Nanobody swaps against bacterial PolC-type DNA polymerase III

The target is a bacterial PolC-type DNA polymerase III, possibly a single domain of it: MAVYIVFDVETPNRSNDRMSAIGISAIKDNKIVANYFSFVDPETHFDYFNTKLTGIDADKVKGAPNFAELWKKIEPIMSKGILVAHNAVFDMNVLRACLRDYGISWKPTAKYLCTVRIGRRVLPDMKHNLNVMCDHYGIALDHHQADSDSHACAEILLRYIESGIDVREYVKEYKL

The starting binder is a nanobody: EVQLVESGGGLVQAGGSLRLSCVASGITISTNVMAWYRQPPGNERDWVATIWDDVTFYADSVKGRFTVSRDNAKNTLYLQMNSLEPEDTATYYCWDATSNIWGQGTLVTVSS

Backbone model:
């Protein structure tokens, strides 16, 4: 069975080129087998809007690893399967920017899925933002908490699979 | 038959340490995805830690205090729990995610 690595990032400012938190929910054999969370020191400024939205400010990330330090710990899991996010191009863009800003060579492309794009195809008569999808499936959500958001996205993907959708048909390549 | 048997639970004072063991029989766990879960009294079962190949992951509430490991020669999964807090009080379960087998659990009580 395919391995899915569901992740969600929070950003410190509108540049969307650094992260202040990451949640990772790994799926193996159609089961969530890990729910990782870390604050990240973005090593840049925090905008008022982003702090208000995420609840994360400079004090919250004090003592947290920067992205380069964090990547050493998370790269082994991020490399185990197909990346997944809710509105995935946003999270993939942030990831790529962090890899490039810190001079990290990983791989030239990554396979990914977007749970929003799948939802638009298979549930066309509703909105597909995370809270609406969670309400539809009865999934608990503490929105804008990266670990809660990655876990909810993983549950949505599993519900697609359980309903008989071949999610592998929606895999796209992302140039890193 | 396939079994996972946890041991090492007990009563410990806050700040103390315990080492839980999960002995597997009827299967080899060396290449399996293995996890620890815990169920606080009257609550749902919560994920604690996972070992997948040589990669380990921890719930935020236990990060820096707990360590998951395995000894392939003994076919045993471990959870080293340091700096225990009353909130760590729970029944701890070993899970082989690959075969979807659960142990029966071992009770850990952390007193203040």
């Amino acid at each position: 069975m395919a391995v899915y690595i569901v992740f969600d990032v929070e950003t410190p400012n509108r540049s969307n080129d650094r992260m202040s938190a990451i949640g990772i929910s790994a799926i193996k054999d159609n089961k969530i087998v890990a729910n990782y969370f870390s604050f990240v020191d973005p090593e840049t400024h925090f905008d008022y809007f982003n702090t208000k939205l995420t609840g994360i400010d400079a004090d919250k990330v004090k003592g947290a690893p920067n992205f380069a330090e964090l990547w050493k710990k998370i790269e082994p899991i991020m490399s185990k399967g197909i990346l997944v996010a809710h509105n995935a191009v946003f999270d993939m863009n942030v990831l790529r920017a962090c890899l490039r800003d810190y001079g990290i060579s990983w791989k030239p492309t990554a396979k990914y899925l977007c749970t929003v794009r799948i939802g638009r195809r298979v549930l066309p008569d509703m909105k597909h933002n995370l809270n609406v999808m969670c309400d539809h499936y009865g999934i608990a959500l503490d929105h804008h908490q990266a670990d809660s958001d990655s876990h909810a996205c993983a549950e949505i993907l599993l519900r697609y699979i359980e309903s008989g959708i071949d999610v592998r048909e929606y895999v796209k390549e992302y140039k890193l | 038959e396939v079994q996972l048997v946890e041991s090492g639970g007990g009563l410990v004072q806050a700040g103390g340490s315990l080492r839980l063991s999960c002995v597997a029989s009827g299967i080899t766990i060396s290449t399996n995805v293995m996890a620890w879960y815990r169920q606080p009294p009257g609550n749902e079962r919560d994920w604690v830690a996972t070992i997948w190949d040589d990669v380990t992951f921890y719930a935020d509430s236990v990060k820096g205090r707990f360590t998951v490991s395995r000894d392939n020669a003994k076919n045993t999964l471990y959870l080293q729990m340091n700096s225990l807090e009353p909130e760590d009080t729970a029944t701890y379960y070993c899970w082989d995610a690959t075969s979807n087998i659960w142990g029966q659990g071992t009770l850990v009580t952390v007193s203040s």

The site on the target spans strand residues Val3, Ala26, Lys28 and Lys31 through Ser38, loop residue Asp29, and helical residues Pro76, Ile77 and Lys80. None of these binders has been made or assayed; all structures and binding effects are computed.

Each step alters the parent sequence, meaning the best design so far. Swapped residues always belong to the binder, and numbering runs sequentially along each chain, with no antibody scheme.

1. Q: Asp53 in CDR2 forms a salt bridge with target Lys80. Would leucine in place of Asp53 give me a better predicted binder? A: No, a far worse one, with no reliable placement on the target. Leucine has no charge to pair with lysine, so the lost bridge is the likely cause.

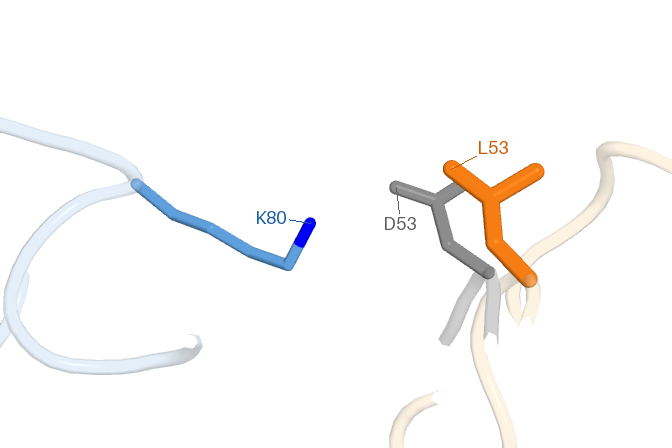
Leucine (orange) in place of Asp53 (gray), with target Lys80 (blue). These views use one predicted model apiece and draw its polar contacts as dashes; the description keeps to bonds found in a majority of the models.

2. Q: Val55 in CDR2 rests on target Pro76, and Asn100 in CDR3 on target Lys31. Is predicted binding worse or better with alanine in place of Val55 and aspartate in place of Asn100? A: Worse. Asp100 keeps the Lys31 contact, while Ala55 leaves Pro76 and only grazes target Lys80. Thinner packing on the helix may matter in this parent sequence, though the swaps are not separated.

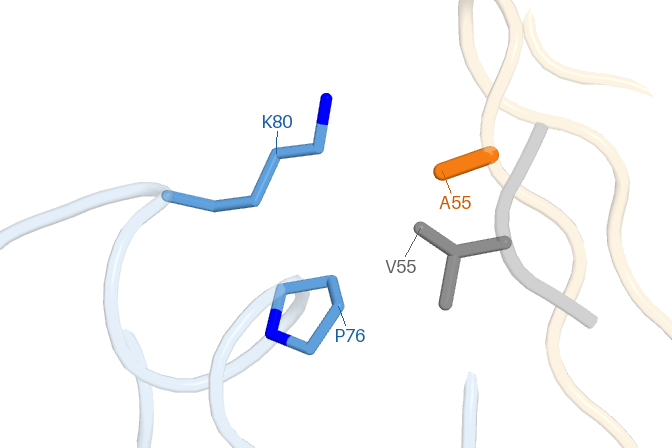
Alanine in place of Val55, with target Pro76 and Lys80.

3. Q: Phe57 in CDR2 lies against target Ile77, and Asn100 against target Lys31. Can you tell me whether valine in place of Phe57, with phenylalanine in place of Asn100, improves or worsens binding? A: The pair is predicted to worsen it greatly, and no dependable complex emerges. Valine may be too short to cover Ile77, or the new ring may fit poorly beside Lys31.

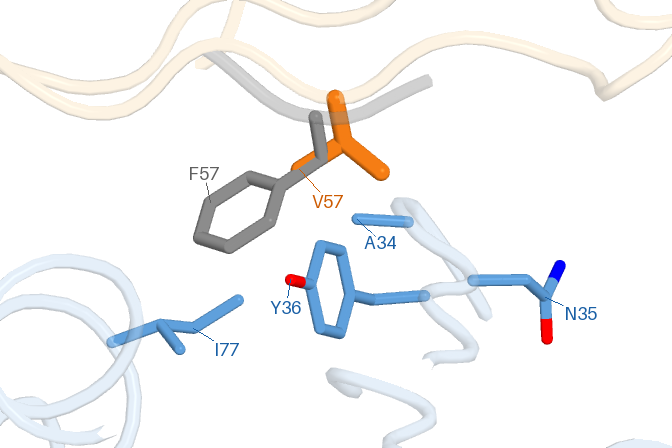
Valine in place of Phe57, with target Ala34, Asn35, Tyr36 and Ile77.

4. Q: The binder's Val33 in CDR1 touches target Lys28 and Val33, while its Val55 touches target Pro76. Is tryptophan in place of Val33, with tyrosine in place of Val55, likely to strengthen binding? A: No, predicted binding is much weaker, and the binder's position becomes uncertain. Either aromatic side chain could overfill a space suited to valine.

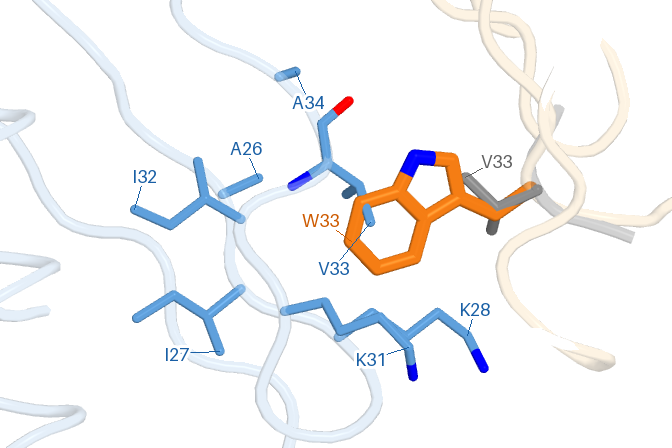
Tryptophan in place of binder Val33, with target residues including Lys28, Lys31 and Val33.

5. Q: Asp53 pairs with target Lys80, and Phe57 covers target Ile77. Should I expect serine in place of Asp53, plus leucine in place of Phe57, to boost binding? A: No, expect a steep decline. The binder finds no convincing fit. Given step 1, losing the salt bridge could be enough, so this says little about leucine.

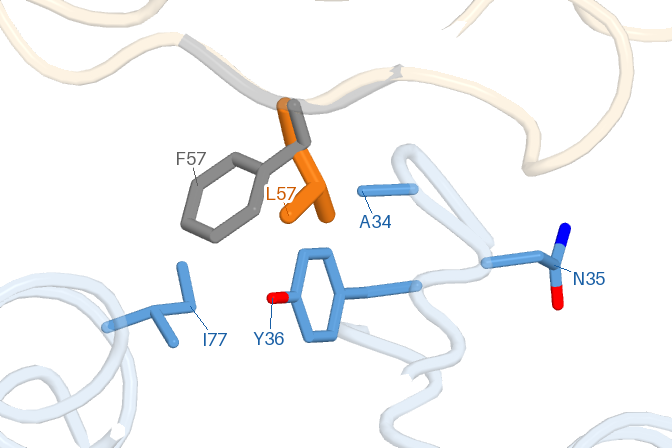
Leucine in place of Phe57, with target Ala34, Asn35, Tyr36 and Ile77.

6. Q: Thr50 in CDR2 hydrogen-bonds to the backbone of target Val33. Would tyrosine in place of Thr50 give me a better binder? A: No, the prediction is a far worse one, without a trustworthy bound arrangement. Tyrosine also has a hydroxyl, but its ring probably carries that group too far out for the same bond and crowds the strand.

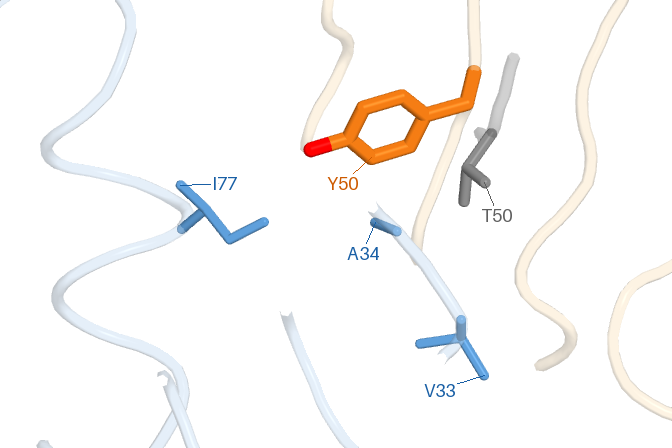
Tyrosine in place of Thr50, with target Val33, Ala34 and Ile77.

7. Q: In CDR3, Ala97 sits against target Val33 and Thr98 brushes target Asp29. Does tyrosine in place of Ala97, with lysine in place of Thr98, improve or worsen modelled binding? A: It worsens it sharply, leaving no clear binding mode. Tyrosine may lack room, or the added positive charge may be unwelcome near the target's lysines.

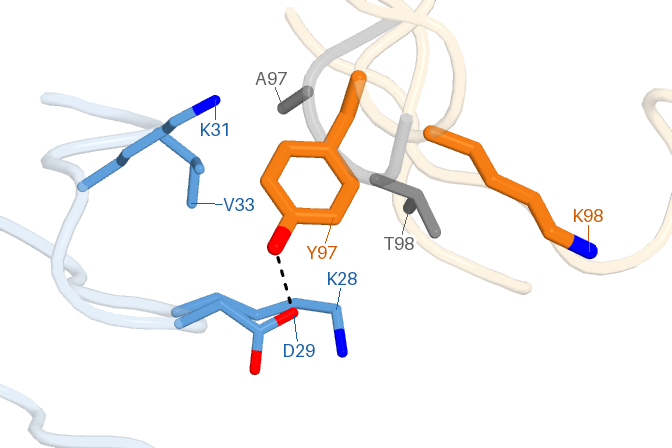
Tyrosine in place of Ala97 and lysine in place of Thr98, with target Lys28, Asp29, Lys31 and Val33.

8. Q: Val55 leans on target Pro76. Is phenylalanine in place of Val55 likely to strengthen binding? A: No, it is predicted to weaken it greatly. Phe55 still meets Pro76, so the contacts do not explain the drop. The ring may simply be too bulky beside the helix.

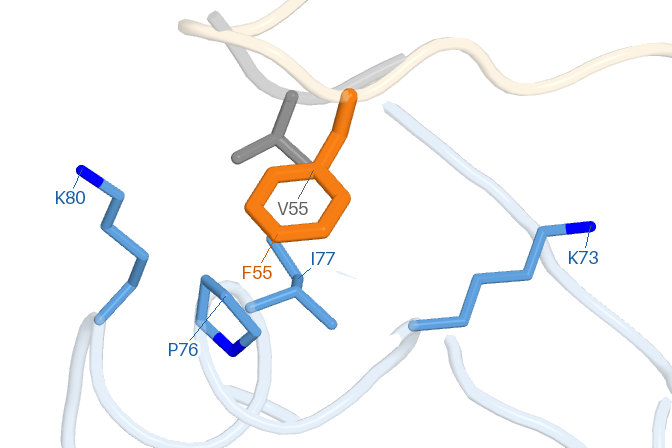
Phenylalanine in place of Val55, with target Lys73, Pro76, Ile77 and Lys80.

9. Q: The parent sequence is still the starting one, with Phe57 against target Ile77. Should I expect methionine in place of Phe57 to boost binding? A: Yes, a boost is predicted. Met57 keeps Ile77 and also reaches target Ala34. A flexible hydrophobic chain may settle between strand and helix better than a rigid ring. This becomes the parent sequence.

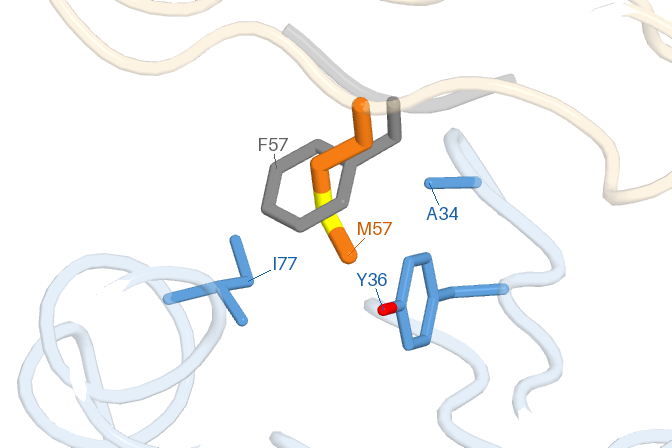
Methionine in place of Phe57, with target Ala34, Tyr36 and Ile77.

10. Q: Thr31 in CDR1 has no lasting contact with the target. Would aspartate in place of Thr31 give me a better predicted binder? A: No, a roughly equivalent one. Asp31 also finds no steady partner, probably because it lies too far from the target. The swap is not kept.

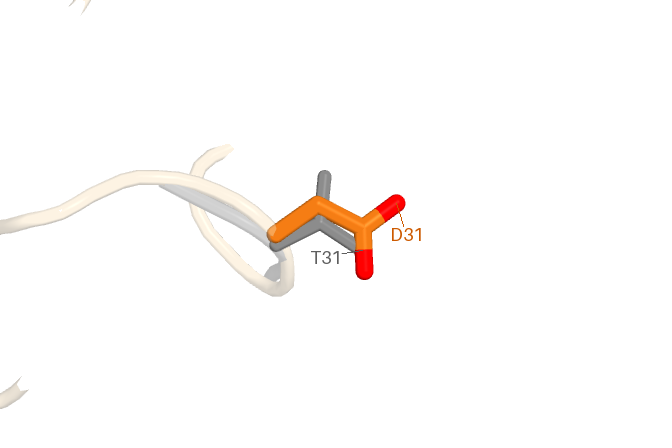
Aspartate in place of Thr31, with no target residue near enough to show.

11. Q: Asn100 lies along target Lys31. Is computed binding worse or better with aspartate in place of Asn100? A: Neither; it is about unchanged. Asp100 touches Lys31 without forming a salt bridge, so a nearby opposite charge need not help. This points toward Ala55 as the cost in step 2, although the parent sequence differs. Asn100 stays.

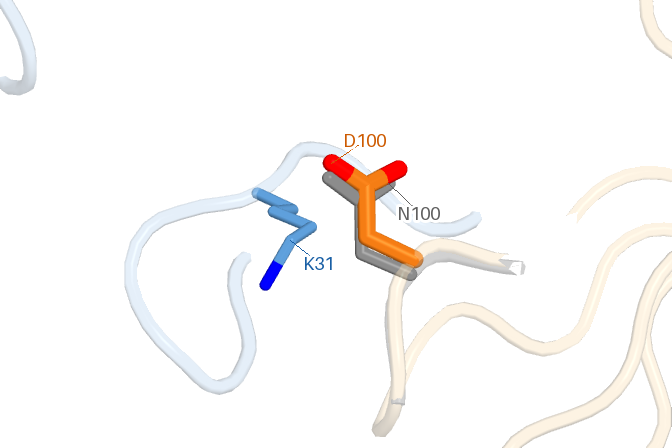
Aspartate in place of Asn100, with target Lys31.

12. Q: Trp52 in CDR2 nestles among target Val3, Lys28, Val33, Ile77 and Lys80, and Ala97 now makes a backbone hydrogen bond to target Lys31. Can you tell me whether asparagine in place of Trp52, with tryptophan in place of Ala97, improves or worsens binding? A: It severely worsens predicted binding, and the complex is poorly defined. Asparagine probably cannot replace the broad ring spanning strands and helix, and bulk at position 97 may also hurt.

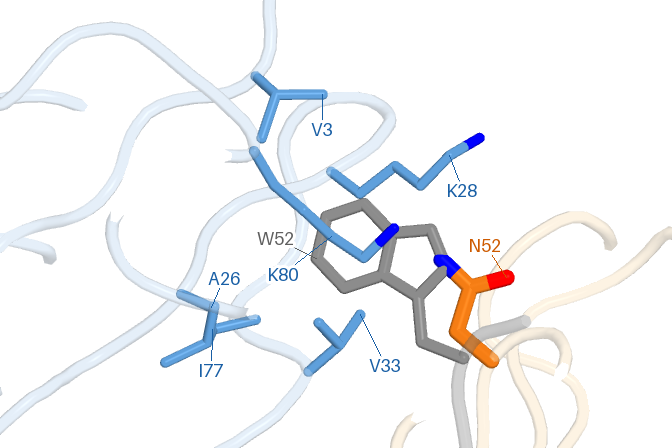
Asparagine in place of Trp52, with target Val3, Lys28, Val33, Ile77 and Lys80.

13. Q: Asp53 bridges to target Lys80, while Thr98 skims target Asp29 and Lys31. Is tyrosine in place of Asp53, with glycine in place of Thr98, likely to strengthen binding? A: No, modelled binding is far weaker, with no settled orientation. The missing charge pair is again a plausible cause, and glycine may also loosen CDR3.

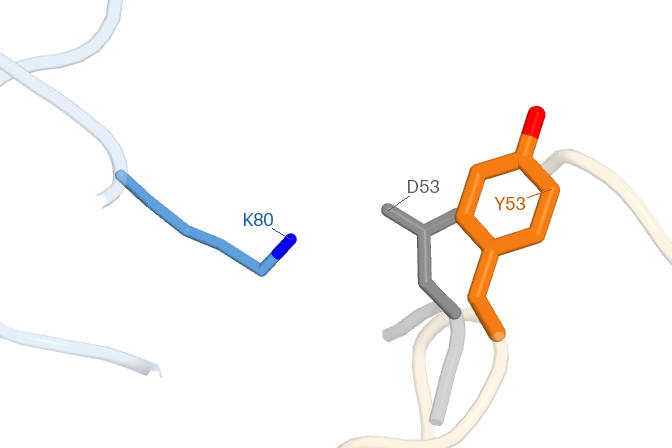
Tyrosine in place of Asp53, with target Lys80.

14. Q: Trp95 in CDR3 covers target Lys31 and Val33, and Asp53 pairs with target Lys80. Should I expect a boost from tryptophan in place of Asp53 and serine in place of Trp95? A: No, expect a large decline. The binder cannot be placed reliably. A salt bridge and a broad nonpolar surface go together, and either loss might suffice.

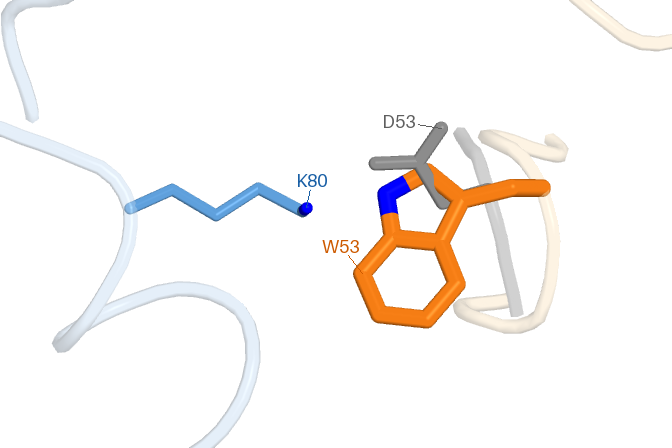
Tryptophan in place of Asp53, with target Lys80.

15. Q: In CDR2, Val55 now touches target Pro76 and Lys80, and Tyr58 grazes target Tyr36. Would alanine in place of Val55, with threonine in place of Tyr58, give me a better binder? A: No, the prediction is about equivalent. Ala55 meets target Ile77, binder Trp52 loses that contact, and Thr58 still grazes Tyr36. The gains and losses may cancel, and comparison with step 2 suggests that alanine's effect depends on its neighbours. Neither swap is kept.

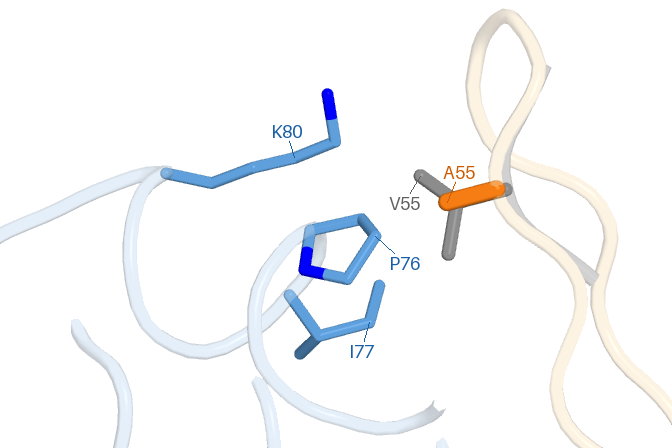
Alanine in place of Val55, with target Pro76, Ile77 and Lys80.

16. Q: Thr98 lightly touches target Asp29 and Lys31, and Asn100 rests on that same lysine. Is predicted binding worse or better with asparagine in place of Thr98 and phenylalanine in place of Asn100? A: Much worse, with no credible fit. Phe100 also appears in step 3, which casts suspicion on a ring here, but neither step isolates it.

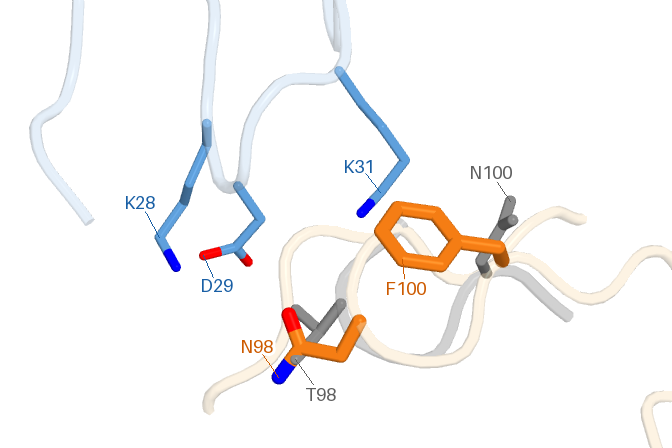
Asparagine in place of Thr98 and phenylalanine in place of Asn100, with target Lys28, Asp29 and Lys31.

17. Q: In CDR2, Thr56 has no steady target partner, and Met57 contacts target Ala34 and Ile77. Does isoleucine in place of Thr56, with leucine in place of Met57, improve or worsen binding? A: It is predicted to improve it. Leu57 keeps Ile77 and trades Ala34 for target Tyr36, while Ile56 makes no lasting contact. Branched leucine may fit more snugly, though an indirect effect of Ile56 is possible. Both swaps are kept.

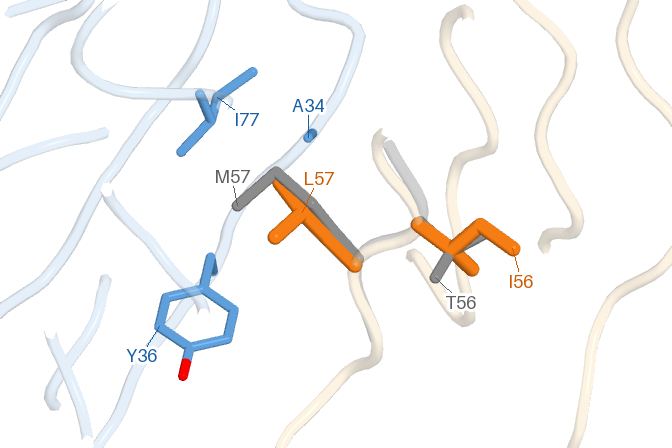
Isoleucine in place of Thr56 and leucine in place of Met57, with target Ala34, Tyr36 and Ile77.

The best design overall has isoleucine in place of Thr56 and leucine in place of the original Phe57: EVQLVESGGGLVQAGGSLRLSCVASGITISTNVMAWYRQPPGNERDWVATIWDDVILYADSVKGRFTVSRDNAKNTLYLQMNSLEPEDTATYYCWDATSNIWGQGTLVTVSS

It is predicted to bind far better than the start, and its interface is modelled with confidence.

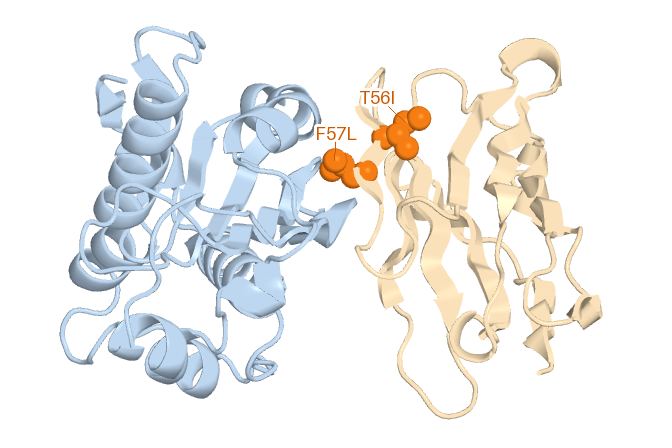
The final complex, with the target pale blue, the binder pale orange, and the changed Ile56 and Leu57 side chains as orange spheres.

The predictions favor a binder whose CDR2 spans the target's strands and helix. That means a small hydrogen-bonding Thr50 at the backbone of target Val33, a broad aromatic Trp52, and an acidic Asp53 facing target Lys80. Compact valine suits position 55. Position 57 does best with a medium-sized, nonaromatic hydrophobic side chain against target Ile77: methionine or, better still, leucine accompanied by Ile56.

Around that core, binder Val33, Trp95, Ala97 and Asn100 cover the patch formed by target Lys28, Lys31 and Val33. In the binder's framework, which no swap probes, Trp47 lies on target Ala34 through Tyr36 and Asp60 on target Phe37.

The predictions argue against removing the charge at binder position 53 or putting an aromatic ring at 50 or 55. They also disfavor large rings at 33, 97 and 100 and small polar replacements for Trp52 or Trp95, although that evidence comes only from paired swaps.